# Residue replacements in an antibody Fv against a Porphyromonas macacae protein

Target sequence: MRRAEPQRLGDVLDEWLTNEPELHERLMEAKLLQILPTALGPFEKFIAKKYVRDGILYLRMHSAAARQQLMTIREELRQKLNEQVGVELLRDIDIR

Starting Fv: VH: QVQLVQSGAEVKKPGESVKVSCKASGYTSTFGDTHWVRQAPGQGLEWMGWILDNLDADQYNEKFKGRVTITADKSTSTAYMELSSLRSEDTAVYYCARLLIFEIYWGQGTTVTVSS VL: DIQMTQSPSSLSASVGDRVTITCKASQNLGQNLAWYQQKPGKAPKLLISSNSNLKSGVPSRFSGSGSGTDFTLTISSLQPEDFATYFCQQLSSYDLTFGQGTKVEIK

The predicted pose of the binder on its target:
Amino acid sequence: MRRAEPQRLGDVLDEWLTNEPELHERLMEAKLLQILPTALGPFEKFIAKKYVRDGILYLRMHSAAARQQLMTIREELRQKLNEQVGVELLRDIDIR
Amino acid sequence: QVQLVQSGAEVKKPGESVKVSCKASGYTSTFGDTHWVRQAPGQGLEWMGWILDNLDADQYNEKFKGRVTITADKSTSTAYMELSSLRSEDTAVYYCARLLIFEIYWGQGTTVTVSS
Amino acid sequence: DIQMTQSPSSLSASVGDRVTITCKASQNLGQNLAWYQQKPGKAPKLLISSNSNLKSGVPSRFSGSGSGTDFTLTISSLQPEDFATYFCQQLSSYDLTFGQGTKVEIK
């Protein structure tokens, strides 16, 4: 008869991710892309493409005016996204 | 820090229009969107719409579409909300709000009273 | 449109009580939910962003939990300054939709 409390899924994932650094990075990239719409707000509608590669968030914009506005906060955006993800995932944001 | 200052209280009659202003100060960033939210006495917050300044992008709550116009003047850092064909149920405090990277800033509110 | 439903609409509590307020969304929000506190005659104050991210200067007795469509704001030990109305807000779409509010009153 089993009486042990079930192990939390989060505990198992944390241990496994510690041993799989490449997988951990991919999961943090996914987390970042999941929270990105909140950071961008209405600017989300001007994004043609968004992806992360080699520590860089690439944003391709439909509008040159929207791109110019987003460029003015690029470094603040990078810092806030890393804080929300909980690791220094992004070293740069490339906005085109 | 960021401040949003709204125009003063208004008393209107049914059928009239009201235009509320919201001036941003305390920063020079051009990034931002201005939301308009209202709160009737004893009621919750009701989103009316937003504008993204010089990008000609806006969205309205369908409840107010046709009666609300949201505009902005980037040269003065001021956004405007105009509500037409006022009714007594439009009596509320009207707030502007601005989202900036996981932060939201609220204006002080503008009381609009619609009475005969 | 995403609809947000809070419960309860009001509650009475004493200083030191644990208070829970729930918010249900009509669509999956992931983590894109915020909690606000509003006192009479004041603009709303952001307490928690992204469901569980406590804003700077907000006491640690406030916490957010849940995900998807079901979210909870918890005040672990109610203080006199916590008597206010609390709102949830979805951030999953550009139309900022709020719950109808929960008034927390002194017993």

The target was a Zn-ribbon-containing, possibly RNA-binding protein from Porphyromonas macacae, and the sequence may represent a single domain. The site was largely helical, spanning Gln34 to Phe46 and Ala65 to Gln84. All changes in binding, like all structures, came from calculation rather than experiment.

Binder residues carry H: (heavy chain) or L: (light chain), while target residues have no prefix. Numbering is sequential along each chain.

## Round 1: H:isoleucine 101 to leucine

Leucine at H:101 made predicted binding far stronger, and this variant became the current lead. The starting Fv could not be placed reliably on the target. Now H:Leu101, in CDR-H3, formed a backbone-to-backbone hydrogen bond with Ala39 and packed against Glu76, Leu77 and Lys80. Leucine branches farther from the backbone than isoleucine, which may have let the loop settle against the helices.

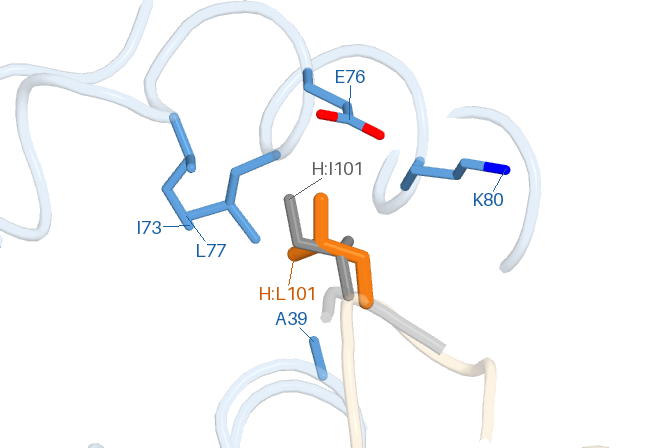
H:isoleucine 101 to leucine, with the old side chain gray, the new one orange, and target Ala39, Ile73, Glu76, Leu77 and Lys80 blue. Dashes in these pictures mark polar contacts in a single prediction; the discussion ignores those that don't recur across predictions.

## Round 2: H:alanine 57 to methionine

Methionine at H:57 was strongly disfavored by the calculation. H:Ala57, in CDR-H2, had rested against Phe46, whereas the variant had no dependable binding mode. The longer side chain was probably hard to accommodate there.

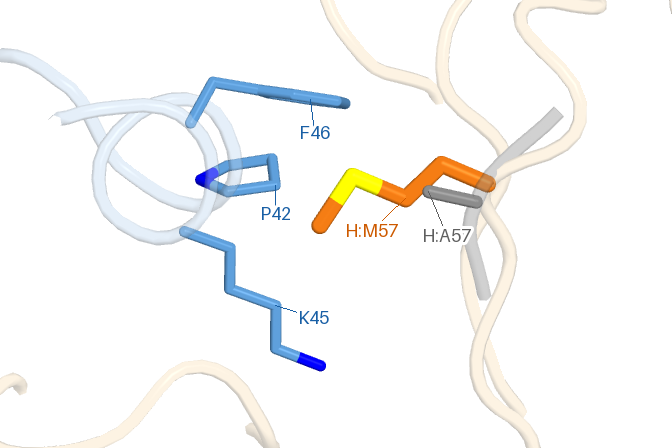
H:alanine 57 to methionine, shown with Pro42, Lys45 and Phe46.

## Round 3: L:serine 50 to lysine

Lysine at L:50 was predicted to impair binding severely. L:Ser50, in CDR-L2, had hydrogen-bonded to Gln84; after the replacement, the Fv's placement became uncertain. A long, charged side chain may have been unable to fit where the small hydroxyl sat.

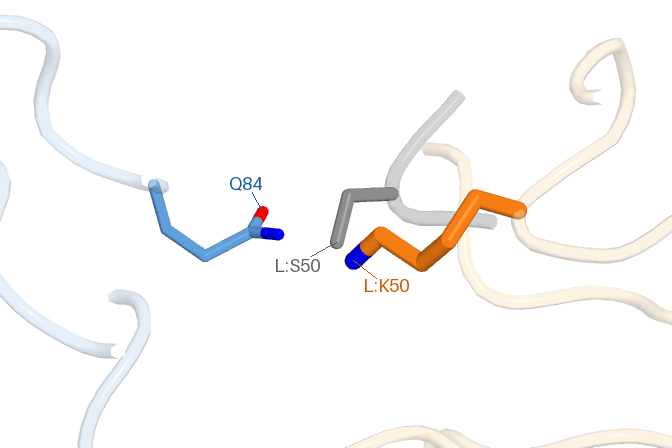
L:serine 50 to lysine, shown with Gln84.

## Round 4: H:phenylalanine 102 to asparagine

With asparagine at H:102, predicted binding was far weaker. The CDR-H3 phenylalanine had lain against Ile35, Thr38, Ala39, Lys80, Leu81 and Gln84, bridging both segments of the site. No reliable complex emerged without it, suggesting that a small amide could not substitute for the broad nonpolar ring.

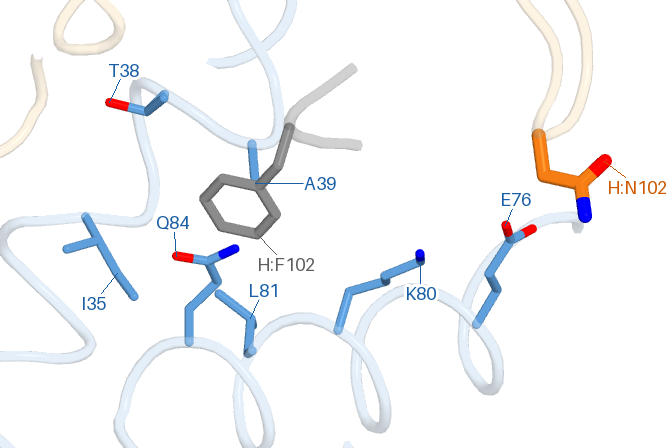
H:phenylalanine 102 to asparagine, laid onto the earlier design's pose among target residues including Ile35, Ala39, Lys80 and Leu81.

## Round 5: H:leucine 101 to proline

The calculation heavily disfavored proline at H:101. Leucine's bond to Ala39 and its packing around Leu77 gave way to a different pose, in which H:Pro101 only grazed His24, Gly86 and Val87. Proline restricts the backbone and lacks an amide hydrogen, so it may have distorted the loop.

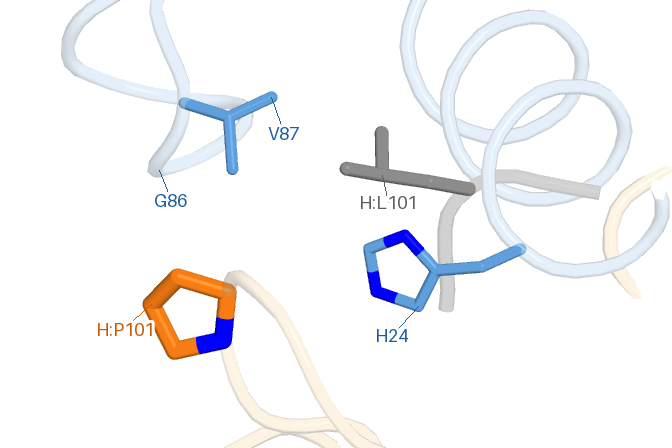
H:leucine 101 to proline, with the old binder laid onto the new pose near His24, Gly86 and Val87.

## Round 6: H:aspartate 33 to serine

Serine at H:33 was predicted to improve binding and joined H:Leu101 in the current lead. This CDR-H1 position packed against Pro42 before and after, while nearby H:Phe31 gained contact with Leu70. Removing a charge beside the nonpolar proline ring plausibly made burial easier and let the loop sit closer.

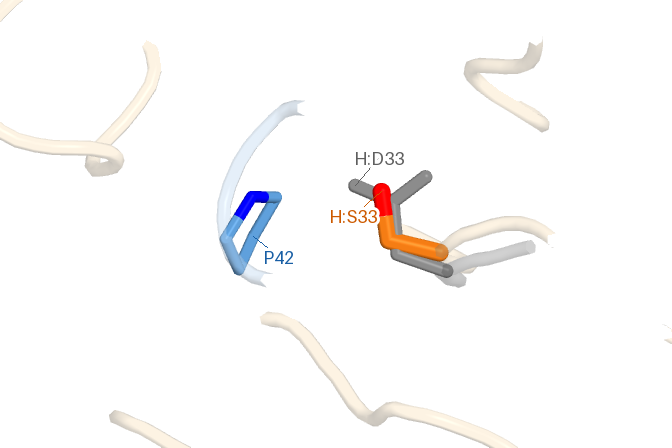
H:aspartate 33 to serine, shown with Pro42.

## Round 7: L:tyrosine 94 to tryptophan

Tryptophan at L:94 left predicted binding about the same and was not kept. L:Tyr94, in CDR-L3, had contacted Gly41, Pro42, Glu44 and Lys45, with a hydrogen bond to Glu44. Tryptophan still met Pro42 and Lys45 but bonded to the Gly41 backbone instead, apparently an even exchange.

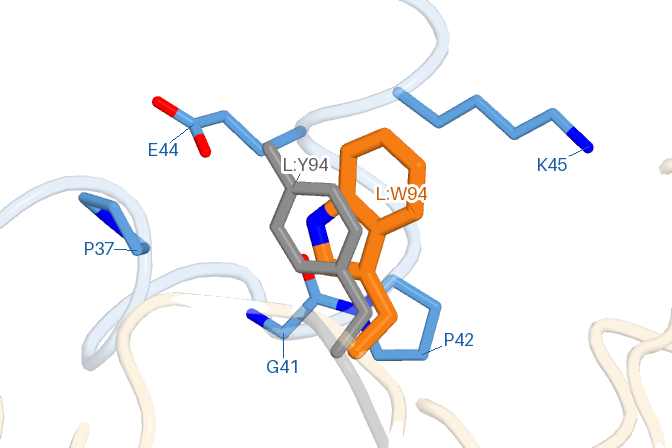
L:tyrosine 94 to tryptophan, shown with Pro37, Gly41, Pro42, Glu44 and Lys45.

## Round 8: H:serine 33 to tyrosine

Tyrosine at H:33 gave weaker predicted binding. It kept serine's contact with Pro42 and added Gly41, but H:His35 lost Pro42, H:Trp50 lost Lys45, and H:Asn54 lost its hydrogen bond to Gln69. The bulky ring seemed to displace its neighbors.

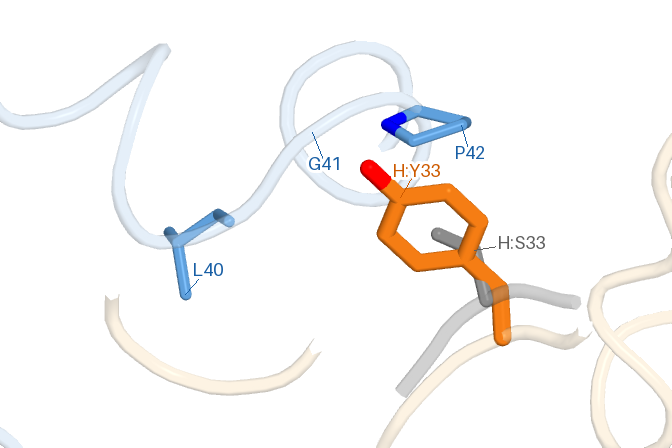
H:serine 33 to tyrosine, shown with Leu40, Gly41 and Pro42.

## Round 9: H:alanine 57 to methionine

Methionine at H:57, now in the presence of H:Ser33, was predicted to impair binding. It reached Lys45 as well as alanine's partner, Phe46. These contacts did not explain the decline, although both attempts suggested a preference for the smaller residue.

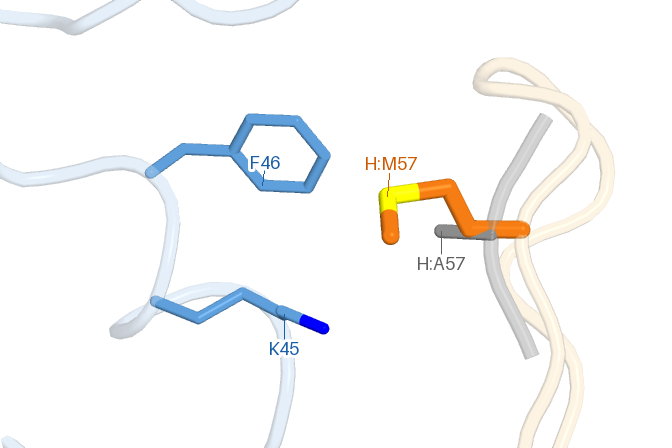
H:alanine 57 to methionine, shown with Lys45 and Phe46.

## Round 10: H:phenylalanine 102 to tyrosine

Tyrosine at H:102 was disfavored by the calculation. It preserved phenylalanine's packing partners and added a hydrogen bond to the Ile35 backbone, but L:Asn32 lost its bond to the Gln34 backbone. Burying the hydroxyl and making room for it may have cost more than the new bond returned.

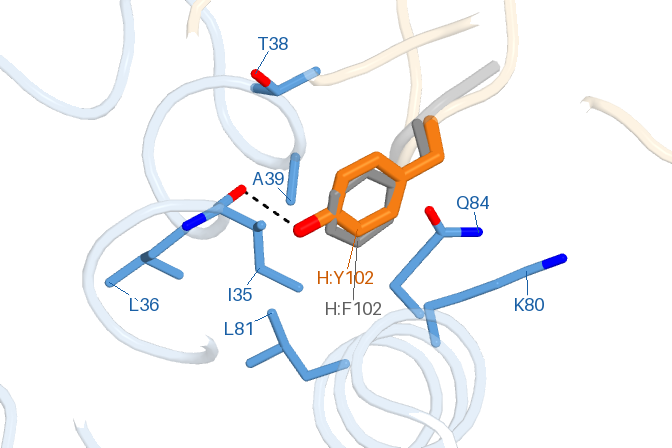
H:phenylalanine 102 to tyrosine, among target residues including Ile35, Thr38, Ala39, Leu81 and Gln84.

## Round 11: H:leucine 101 to tryptophan

Predicted binding was weaker with tryptophan at H:101. In the current lead, leucine bonded to the Ala39 backbone and lay against Ile73, Glu76 and Leu77. Tryptophan retained these contacts, added packing with Ala39, Leu40 and Lys80, and hydrogen-bonded to Glu76. However, H:Phe31 lost Gln69 and H:Phe102 lost Leu81, so the large indole probably gained its contacts at the expense of the surrounding fit.

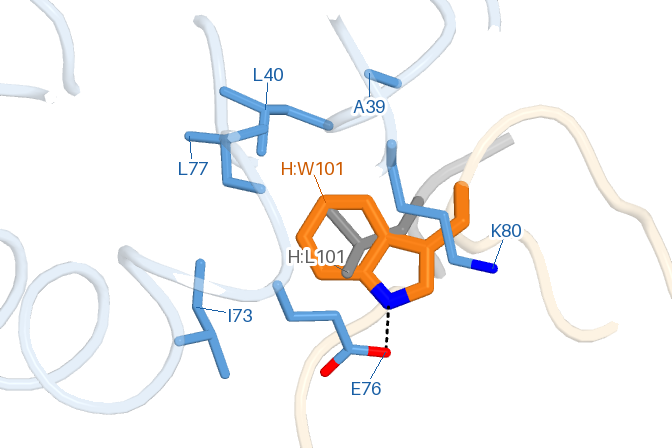
H:leucine 101 to tryptophan, shown with Ala39, Leu40, Ile73, Glu76, Leu77 and Lys80.

## Round 12: L:glutamine 31 to histidine

Histidine at L:31 made no clear difference to predicted binding, and the current lead stood. The CDR-L1 glutamine had merely brushed Ile35, and histidine made similarly faint contact with Gln34 and Ile35. L:Tyr94 gained packing against Pro37 without evident benefit.

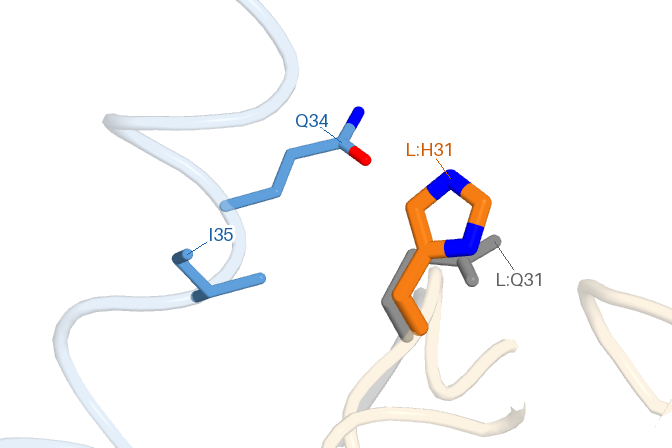
L:glutamine 31 to histidine, shown with Gln34 and Ile35.

## Round 13: L:serine 52 to tyrosine

The calculation was indifferent to tyrosine at L:52, so serine stayed. Neither residue at this CDR-L2 position engaged the target consistently, which likely explained why the added bulk was tolerated.

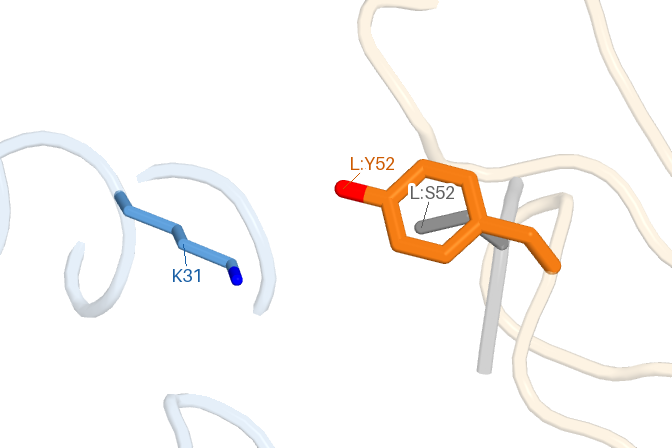
L:serine 52 to tyrosine, shown with target Lys31.

## Round 14: H:leucine 99 to methionine

Methionine at H:99 left predicted binding essentially unchanged and was not carried forward. The CDR-H3 leucine had only skimmed Thr38, Gly41 and Pro42, and methionine lightly touched Thr38 and Gly41. Exchanging nonpolar residues at so loose a contact appeared to matter little.

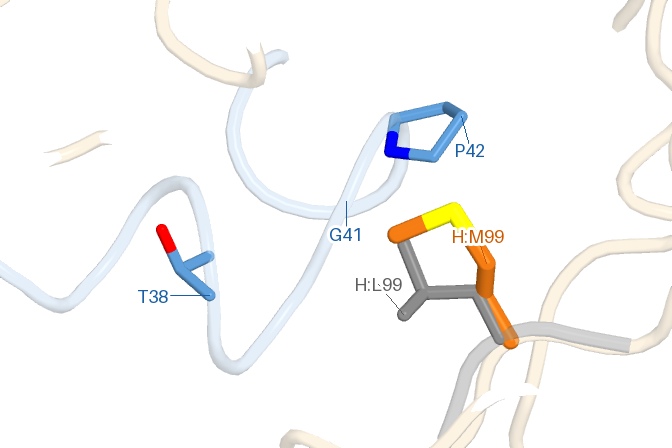
H:leucine 99 to methionine, shown with Thr38, Gly41 and Pro42.

## Round 15: H:leucine 99 to lysine

Lysine at H:99 was neither favored nor disfavored by the calculation, and leucine was retained. In place of leucine's glancing contacts, lysine hydrogen-bonded to the Thr38 backbone. Meanwhile H:Phe31 lost Gln69, and H:Leu101 lost both its Ala39 bond and its packing against Ile73. The gain and losses may have cancelled.

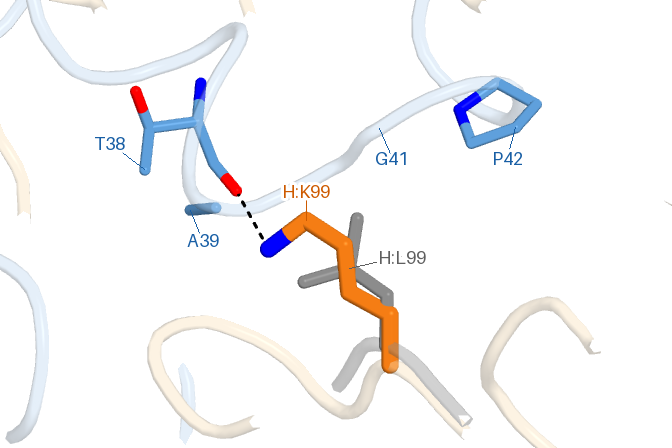
H:leucine 99 to lysine, shown with Thr38, Ala39, Gly41 and Pro42.

## Round 16: L:tyrosine 94 to aspartate

With aspartate at L:94, predicted binding roughly matched that of the current lead, which was kept. Tyrosine's packing and its hydrogen bond to Glu44 were exchanged for a salt bridge with Lys45. Charge pairing apparently compensated for the missing ring.

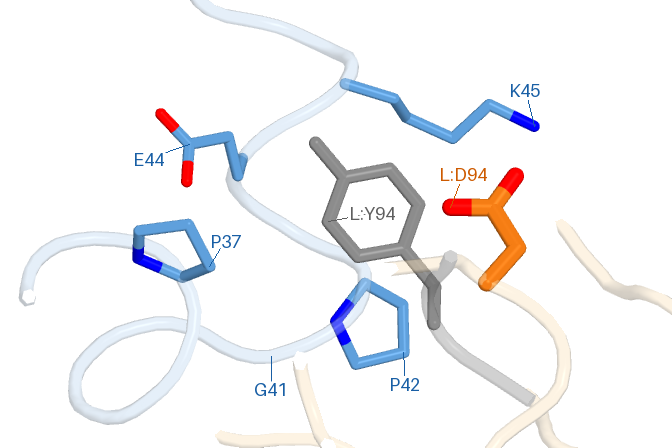
L:tyrosine 94 to aspartate, shown with Pro37, Gly41, Pro42, Glu44 and Lys45.

## Final design

The best design arose in round 6 and combined H:isoleucine 101 to leucine with H:aspartate 33 to serine. Its predicted binding was far stronger than that of the starting Fv, and its interface was modelled with confidence.

Final Fv: VH: QVQLVQSGAEVKKPGESVKVSCKASGYTSTFGSTHWVRQAPGQGLEWMGWILDNLDADQYNEKFKGRVTITADKSTSTAYMELSSLRSEDTAVYYCARLLLFEIYWGQGTTVTVSS VL: DIQMTQSPSSLSASVGDRVTITCKASQNLGQNLAWYQQKPGKAPKLLISSNSNLKSGVPSRFSGSGSGTDFTLTISSLQPEDFATYFCQQLSSYDLTFGQGTKVEIK

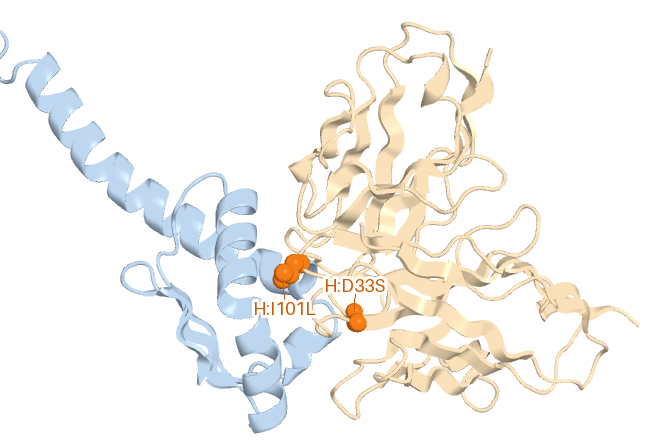
The whole final complex, with the target pale blue, the binder pale orange, and the H:Ser33 and H:Leu101 side chains as orange spheres.

## What the predictions favored

The predictions favored closely fitting hydrophobic residues in CDR-H3. H:101 did best as leucine, against Ile73, Glu76 and Leu77; isoleucine, proline and tryptophan all fared worse. H:102 did best as phenylalanine, spanning the surface around Ile35 and Leu81, where even an added hydroxyl was disfavored.

H:Phe31, H:Trp50, H:Leu52 and H:Leu55 together covered a nonpolar patch around Pro42, Phe43 and Phe46. Hydrogen bonds linked H:Asn54 to Gln69, L:Asn32 to Gln34 and Thr38, and L:Asn53 to Gln84. None of these binder residues was replaced, so their individual importance remained untested.

Small side chains were preferred beside Pro42, Phe46 and Gln84: serine at H:33, alanine at H:57 and serine at L:50, respectively. L:94 accepted either an aromatic ring or an acidic partner for Lys45, while H:99, L:31 and L:52 tolerated the replacements tried without benefit.

Overall, the predictions argued against a negative charge at H:33, against bulk at the small positions, and against enlarging H:101 or H:102 to gain local contacts at their neighbors' expense.